# An antibody Fv against an AraC effector-binding domain

The surface covered by this antibody lay across helices and adjoining loops of an AraC effector-binding domain-containing protein. It offered a mixture of arginines and lysine, acidic side chains, and aromatic and methionine residues. All structures and outcomes described here came from computation, and none was tested by experiment.

Target sequence: MVDGPRIVSKPASHYVGIRVVTPFRGMFAVRDKLMNELYAWLDRRSVPDIGPTFFRLHVIDMDGPMDVEVGVVTQEALEGDDRVRAGVLPAGRYAGLTYVNHARRANRTLLEWVRDNGITFDRWDGAAGDHFACRYEAYLTDPRSERMKTKWRVELNILLADDSA

Starting Fv: VH: EVKLVESGGGLVQPGGSLSLSCAASGFDFSSYYMTWVRQPPGKALEWLALIQDPDFGETTEYSASVKGRFTISRDNSQSILYLQMNALRAEDSATYYCTRSESEDYYLDYWGQGTTLTVSS VL: DIQMTQSPASLSVSVGETVTITCRATKNVDFYLAWYQQKQGRSPQLLVYAAKYLDDGVPSRFSGSGSGTQFSLRINSLQSEDFGNYYCQHYDYAPFTFGGGTKLEIK

Binder residues are marked HC or LC for the heavy or light chain, and unmarked residues belong to the target. Numbering runs sequentially along each chain and follows no antibody convention. Each candidate was made from the best design at that point, called the parent sequence, and compared with it.

## The heavy-chain loops CDR-H2 and CDR-H3

The first candidate changed HC glutamate 102 to glycine in CDR-H3. The starting Fv could not be placed reliably on the target, so the glutamate had no assignable partner. The substitution was predicted to impair binding and was dropped. The position of the variant was uncertain too, leaving no contacts to explain the result, although glycine may have made the loop more flexible.

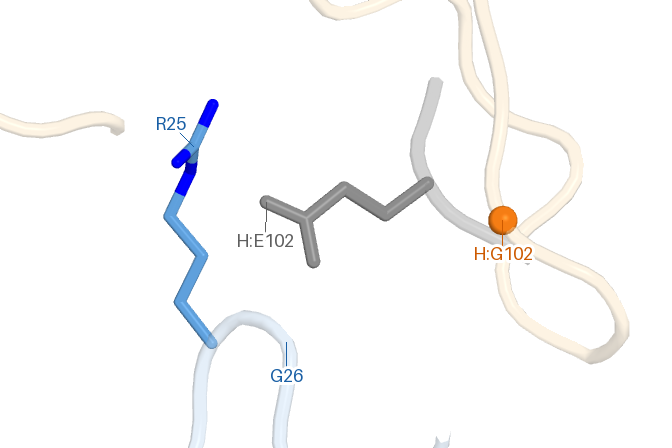
HC glutamate 102 to glycine is shown with target Arg25 and Gly26, with the old side chain in gray, the new residue in orange and the target residues in blue. The close-ups each come from a single predicted structure, whose polar contacts are dashed; the text follows the consensus of the predictions, so the two can differ.

In CDR-H2, the next candidate changed HC phenylalanine 56 to leucine, again at a position whose contacts were unknown. It was a poorer predicted binder, and the phenylalanine stayed. Leucine offers less flat surface than an aromatic ring, but with neither complex well defined, the cause remained open.

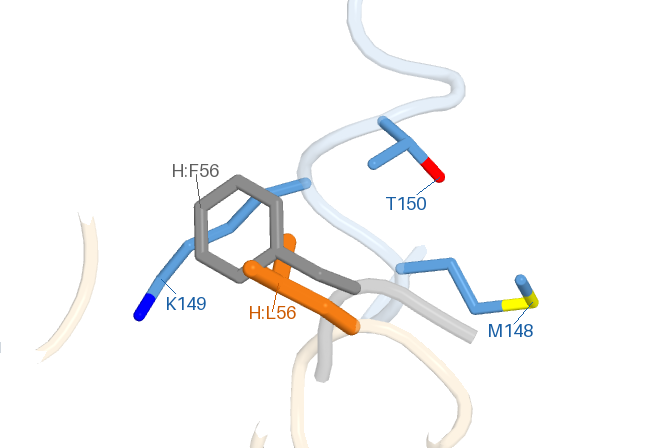
HC phenylalanine 56 to leucine is shown with target Met148, Lys149 and Thr150.

Two substitutions then came together, HC proline 54 to lysine in CDR-H2 and HC aspartate 105 to glutamate in CDR-H3. Neither original residue had a known partner. Predicted affinity rose sharply, and this candidate became the parent sequence.

The Fv now took up a defined position, with HC Lys54 grazing Met148 and HC Glu105 forming a salt bridge with Arg104. The extra methylene of glutamate may have brought its charge within reach of the target, while removing proline may have freed the CDR-H2 backbone. Neither change was tested alone, so the credit belonged to the pair.

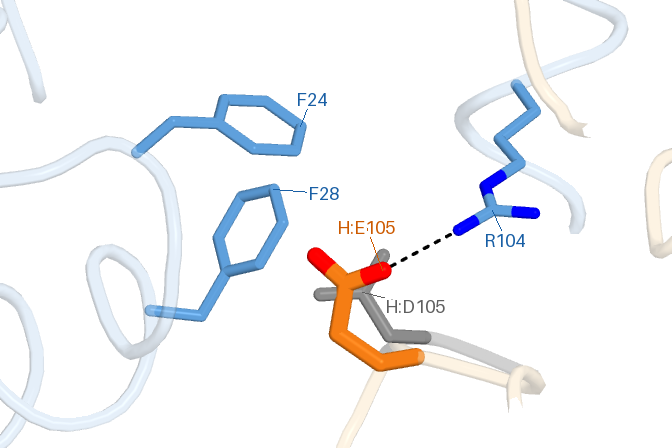
HC aspartate 105 to glutamate is shown with target Phe24, Phe28 and Arg104.

Further along CDR-H2 came HC threonine 59 to valine, at a residue that only brushed Thr150. This was predicted to be strongly deleterious and was not kept. The valine made no consistent contact with the target, and the salt bridge between HC Glu104 and Lys149 disappeared. Threonine and valine are nearly the same shape, so the hydroxyl may have helped to organize the heavy-chain loops. The slight direct contact hardly accounted for so large an effect.

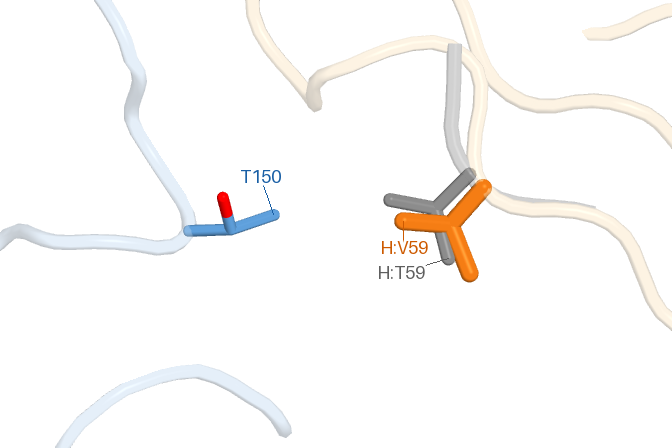
HC threonine 59 to valine is shown with target Thr150.

## The target loops around Arg25 and Met62

The following candidate changed LC tyrosine 49 to arginine, at a framework position whose ring lay against Phe24 and Arg25. The substitution was predicted to be neutral, and the parent sequence stood. The arginine only skimmed Met62. Meanwhile Arg25 gained a salt bridge with HC Glu102 but also came close to the like-charged HC Arg100, so the gains and losses may have cancelled.

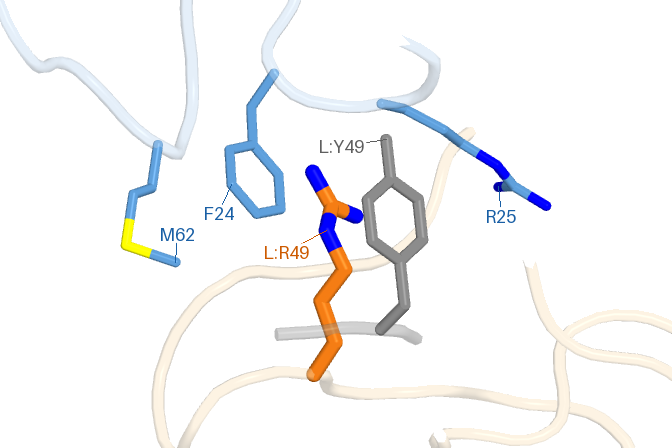
LC tyrosine 49 to arginine is shown with target Phe24, Arg25 and Met62.

Nearby in CDR-L2, LC tyrosine 53 to leucine replaced a ring that rested on Met62 and Asp63. It was predicted to improve binding and was carried forward. The leucine kept both contacts and also reached Phe24, while HC Glu102 formed a salt bridge with Arg25. A compact, branched hydrocarbon probably fitted between the phenylalanine and methionine better than the long phenol had. The same salt bridge had appeared in the preceding neutral candidate, which made it a less convincing explanation.

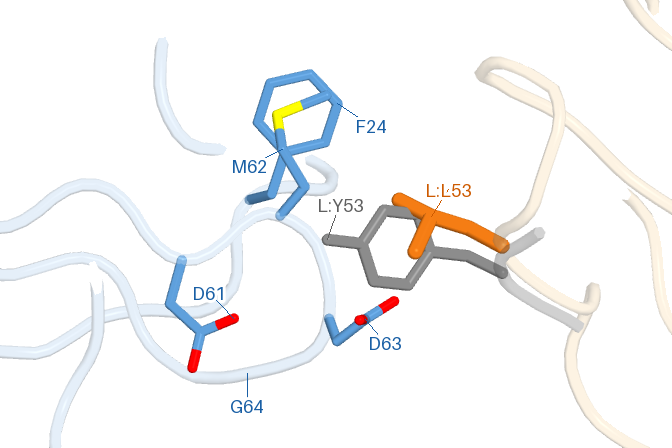
LC tyrosine 53 to leucine is shown with target Phe24, Asp61, Met62, Asp63 and Gly64.

Next was HC glutamate 102 to leucine. In the current parent sequence, this glutamate paired with Arg25 and hydrogen-bonded to the backbone of Gly26. Predicted affinity rose, and the leucine joined the parent sequence.

The new side chain lay against Arg25, whose aliphatic stem and flat guanidinium group can both accept nonpolar neighbors. Covering that surface may have been worth more than polar bonds that required stripping water from a carboxylate. Glycine, tried earlier in the starting Fv, would have offered neither option. CDR-H2 also shifted. HC Asp55 left Lys149 for a backbone hydrogen bond with Arg147, and HC Phe56 exchanged Thr150 for Asp32 and Arg147, so the benefit need not have been purely local.

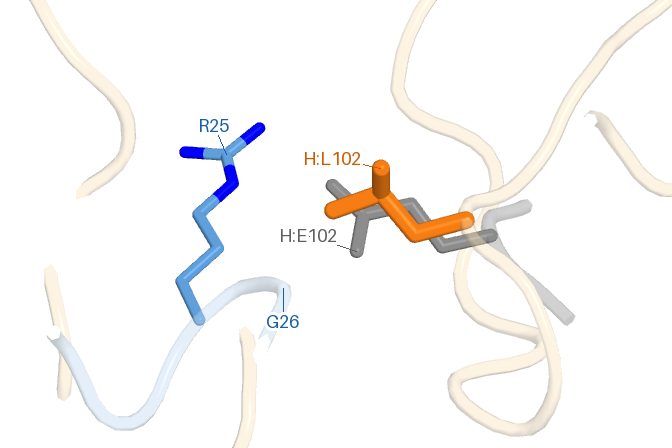
HC glutamate 102 to leucine is shown with target Arg25 and Gly26.

## CDR-H3 and the light chain beside the helix bearing Arg104 and Arg108

HC tyrosine 106 to valine altered a CDR-H3 residue that leaned on Arg104. The substitution was predicted to destabilize the complex severely and was discarded. Valine scarcely reached the arginine, LC Asp92 lost its backbone hydrogen bond to that residue, and HC Glu104 lost its packing against Lys149. The broad ring had probably held Arg104 where the light chain could engage it, which a short, branched side chain could not do.

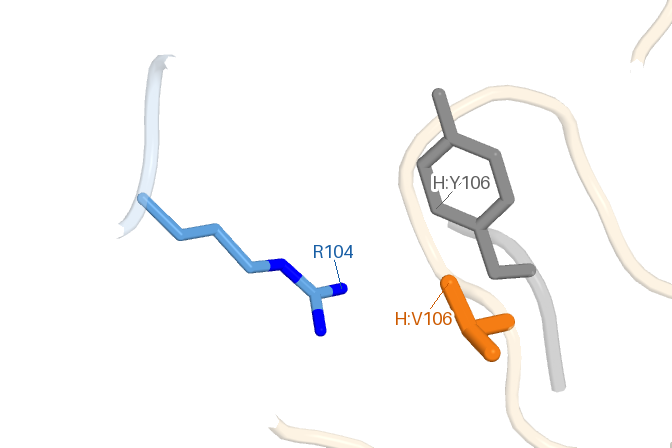
HC tyrosine 106 to valine is shown with target Arg104.

One candidate combined LC valine 29 to phenylalanine in CDR-L1 with LC tyrosine 49 to phenylalanine. The valine had been in glancing contact with Arg108, and the tyrosine lay on Arg25. Predicted affinity was essentially unchanged, so neither was adopted. Each phenylalanine reproduced the contact of the residue it replaced. Unless the two effects offset each other, the added bulk at LC position 29 and the hydroxyl at LC position 49 both mattered little.

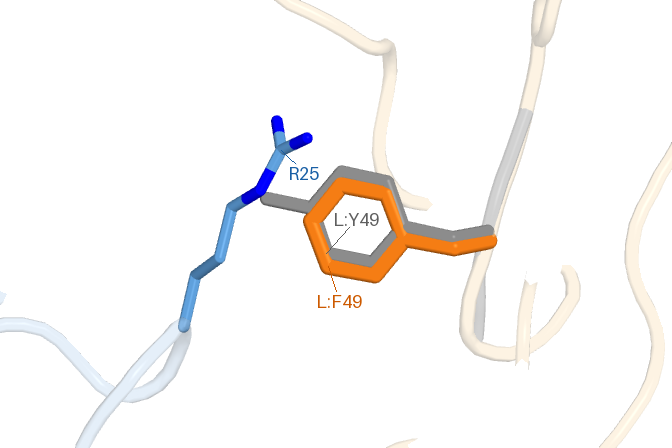
LC tyrosine 49 to phenylalanine is shown with target Arg25.

Another pair was HC leucine 102 to phenylalanine and LC aspartate 92 to lysine. The leucine covered Arg25, while the aspartate, in CDR-L3, made a salt bridge with Arg108 and a backbone hydrogen bond to Arg104. This candidate was a far poorer predicted binder and was set aside. The Fv no longer settled into a dependable position. A lysine facing two arginines was a plausible cause, but the phenylalanine might also have crowded Arg25, and the two could not be separated.

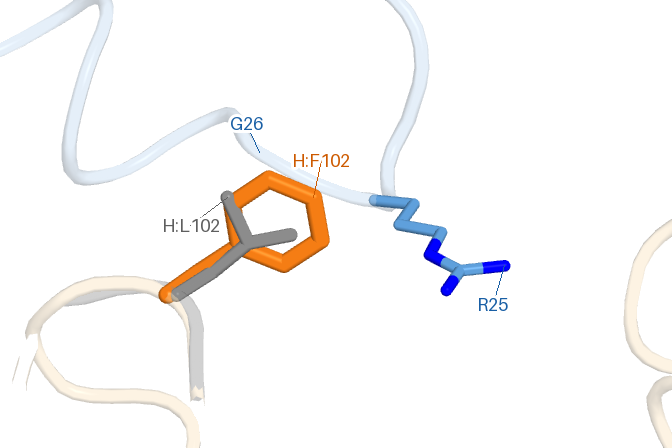
HC leucine 102 to phenylalanine is shown with target Arg25 and Gly26, with the variant laid onto the pose of the earlier design.

## CDR-H3 between the Arg25 loop and Lys149

HC serine 103 to tyrosine replaced a small residue that hydrogen-bonded to Lys149. It was predicted to impair binding greatly, and the serine was retained. The tyrosine lay against Phe28 instead. In CDR-H2, HC Asp55 moved from Arg147 back to Lys149, including a salt bridge, and HC Phe56 lost Asp32 and Arg147. The ring was probably too large for this site, and its new contact apparently did not repay the lost hydrogen bond and the rearrangement.

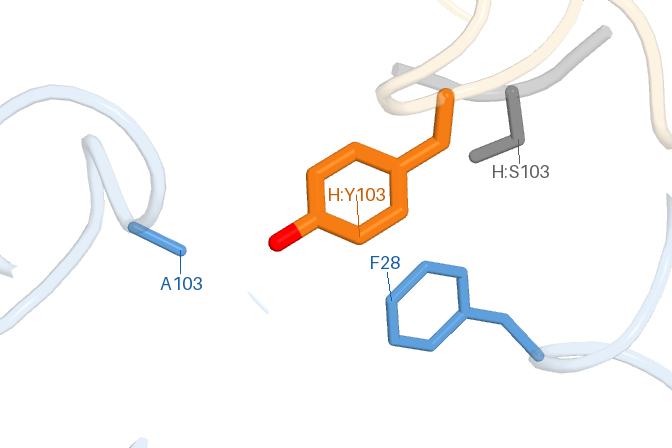
HC serine 103 to tyrosine is shown with target Phe28 and Ala103, with the old binder laid onto the new pose.

The next substitution was HC glutamate 105 to tyrosine. Although this glutamate had first paired with Arg104, it now rested against Arg25 and hydrogen-bonded to the Gly26 backbone. Predicted affinity fell steeply, and the parent sequence was unchanged.

Locally the tyrosine looked well accommodated. It hydrogen-bonded to the backbones of Phe24, Gly26 and Met27 and nestled against Phe24, Arg25, Gly26 and Phe28. However, CDR-H2 again lost its contacts with Arg147 and the packing of HC Phe56 on Asp32, and HC Asp55 returned to Lys149, close to the like-charged Asp32. Losing a negative charge on this basic surface may have outweighed the added packing.

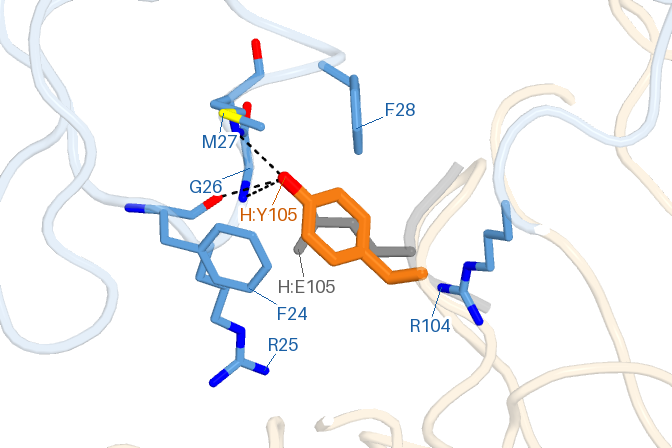
HC glutamate 105 to tyrosine is shown with target Phe24, Arg25, Gly26, Met27, Phe28 and Arg104.

HC glutamate 105 to isoleucine replaced the same side chain, with its contacts to Arg25 and Gly26. This too was predicted to be strongly deleterious and was dropped. Isoleucine touched Phe24 and Phe28 but made no hydrogen bond. HC Glu104 gained a backbone hydrogen bond to Arg104, while CDR-H2 slipped from Arg147 and Asp32 toward Lys149 and Thr150. Since an aromatic and an aliphatic replacement fared alike, this position probably needed the carboxylate.

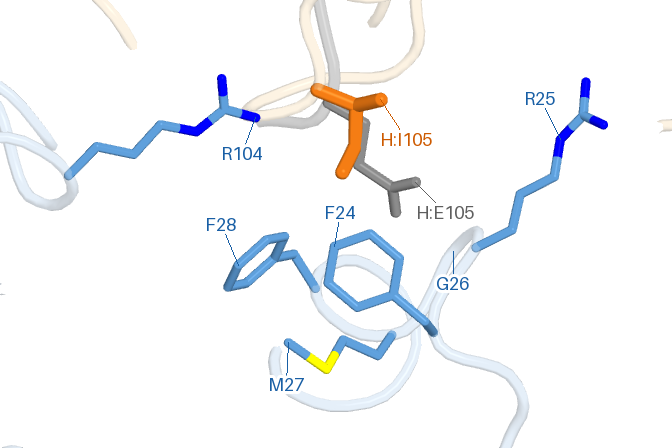
HC glutamate 105 to isoleucine is shown with target Phe24, Arg25, Gly26, Met27, Phe28 and Arg104.

## CDR-L1 and the base of CDR-H3

LC tyrosine 32 to phenylalanine removed the hydroxyl from a ring that sat against Arg104. The change was predicted to be neutral and was not taken up. Phenylalanine kept the contact, and LC Leu53 picked up packing against Met62. The ring therefore seemed to supply most of what this position contributed.

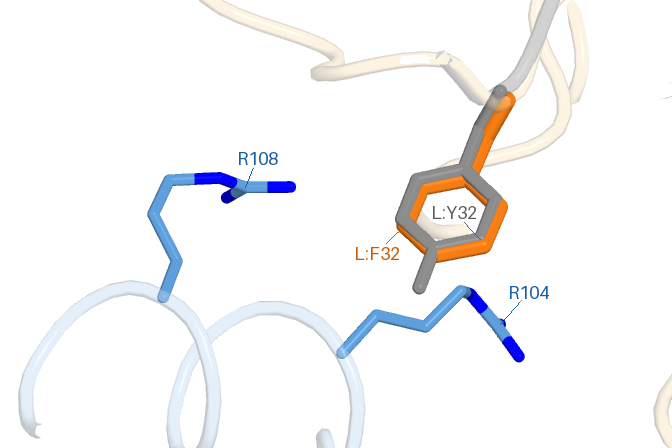
LC tyrosine 32 to phenylalanine is shown with target Arg104 and Arg108.

HC aspartate 109 to glycine was combined with LC aspartate 30 to glutamate. The HC aspartate formed a salt bridge with Arg25, and the LC aspartate both lay against Arg108 and paired with its charge. Together the substitutions were predicted to destabilize the complex, and neither was kept.

LC Glu30 preserved the interactions with Arg108, whereas HC Gly109 had no lasting contact with the target. HC Asp55 traded its backbone hydrogen bond to Arg147 for a salt bridge and regained Lys149, and HC Phe56 left Asp32 and Arg147. The missing salt bridge to Arg25 was the likelier cause, though no candidate isolated it.

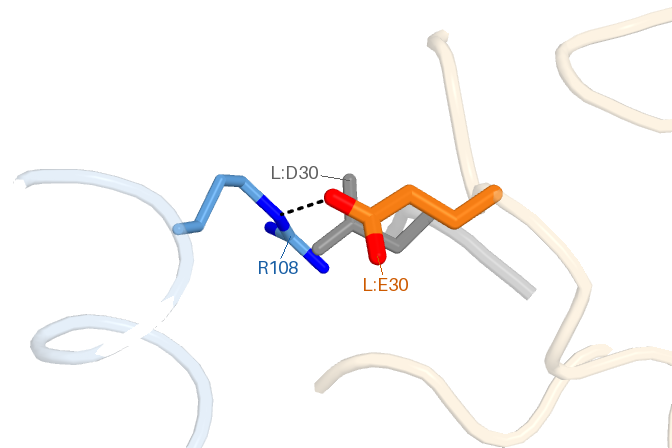
LC aspartate 30 to glutamate is shown with target Arg108.

## The interface as a whole

The best design carried HC proline 54 to lysine, HC glutamate 102 to leucine, HC aspartate 105 to glutamate and LC tyrosine 53 to leucine. It was a far better predicted binder than the starting Fv, and its interface was modelled with confidence.

Best Fv: VH: EVKLVESGGGLVQPGGSLSLSCAASGFDFSSYYMTWVRQPPGKALEWLALIQDKDFGETTEYSASVKGRFTISRDNSQSILYLQMNALRAEDSATYYCTRSLSEEYYLDYWGQGTTLTVSS VL: DIQMTQSPASLSVSVGETVTITCRATKNVDFYLAWYQQKQGRSPQLLVYAAKLLDDGVPSRFSGSGSGTQFSLRINSLQSEDFGNYYCQHYDYAPFTFGGGTKLEIK

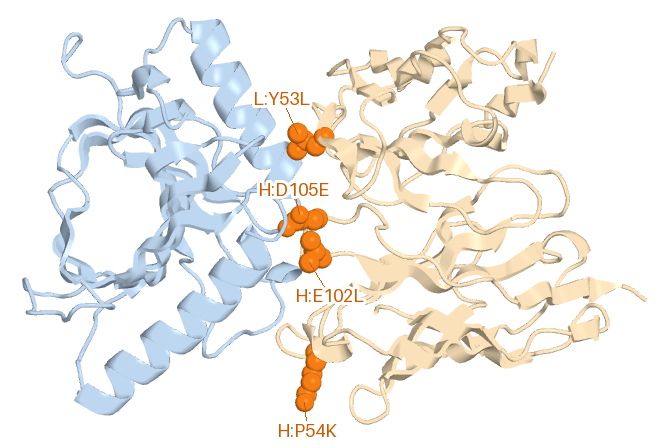
The whole complex is shown with the target in pale blue, the binder in pale orange and the side chains that differ from the start as orange spheres.

The predictions favored a binder that met this target's basic residues with both carboxylates and nonpolar cover. Arg25 was paired with HC Asp109 and LC Asp55 and flanked by HC Leu102, LC Tyr49 and HC Glu105, which also bonded to the Gly26 backbone. Arg108 took LC Asp30 and LC Asp92, while Arg31 and Lys149 shared HC Glu104. Arg104 lay against the rings of HC Tyr106 and LC Tyr32. Several of these positions, including HC Glu104 and LC Asp55, were never varied, so their roles rested on the modelled contacts alone.

Around this core, the predictions favored leucine at LC position 53 beside Phe24, a small polar residue at HC position 103 beside Lys149, and threonine at HC position 59. They also favored phenylalanine at HC position 56, which lay among Asp32, Arg147, Lys149 and Trp152. They tolerated variation at LC position 49 and loss of the hydroxyl at LC position 32. They argued against shrinking HC Tyr106, placing a bulky ring at HC position 103, or replacing HC Glu105 with a hydrophobic residue, even one that made more contacts. With less certainty, they also argued against removing or reversing the negative charges at HC position 109 and LC position 92.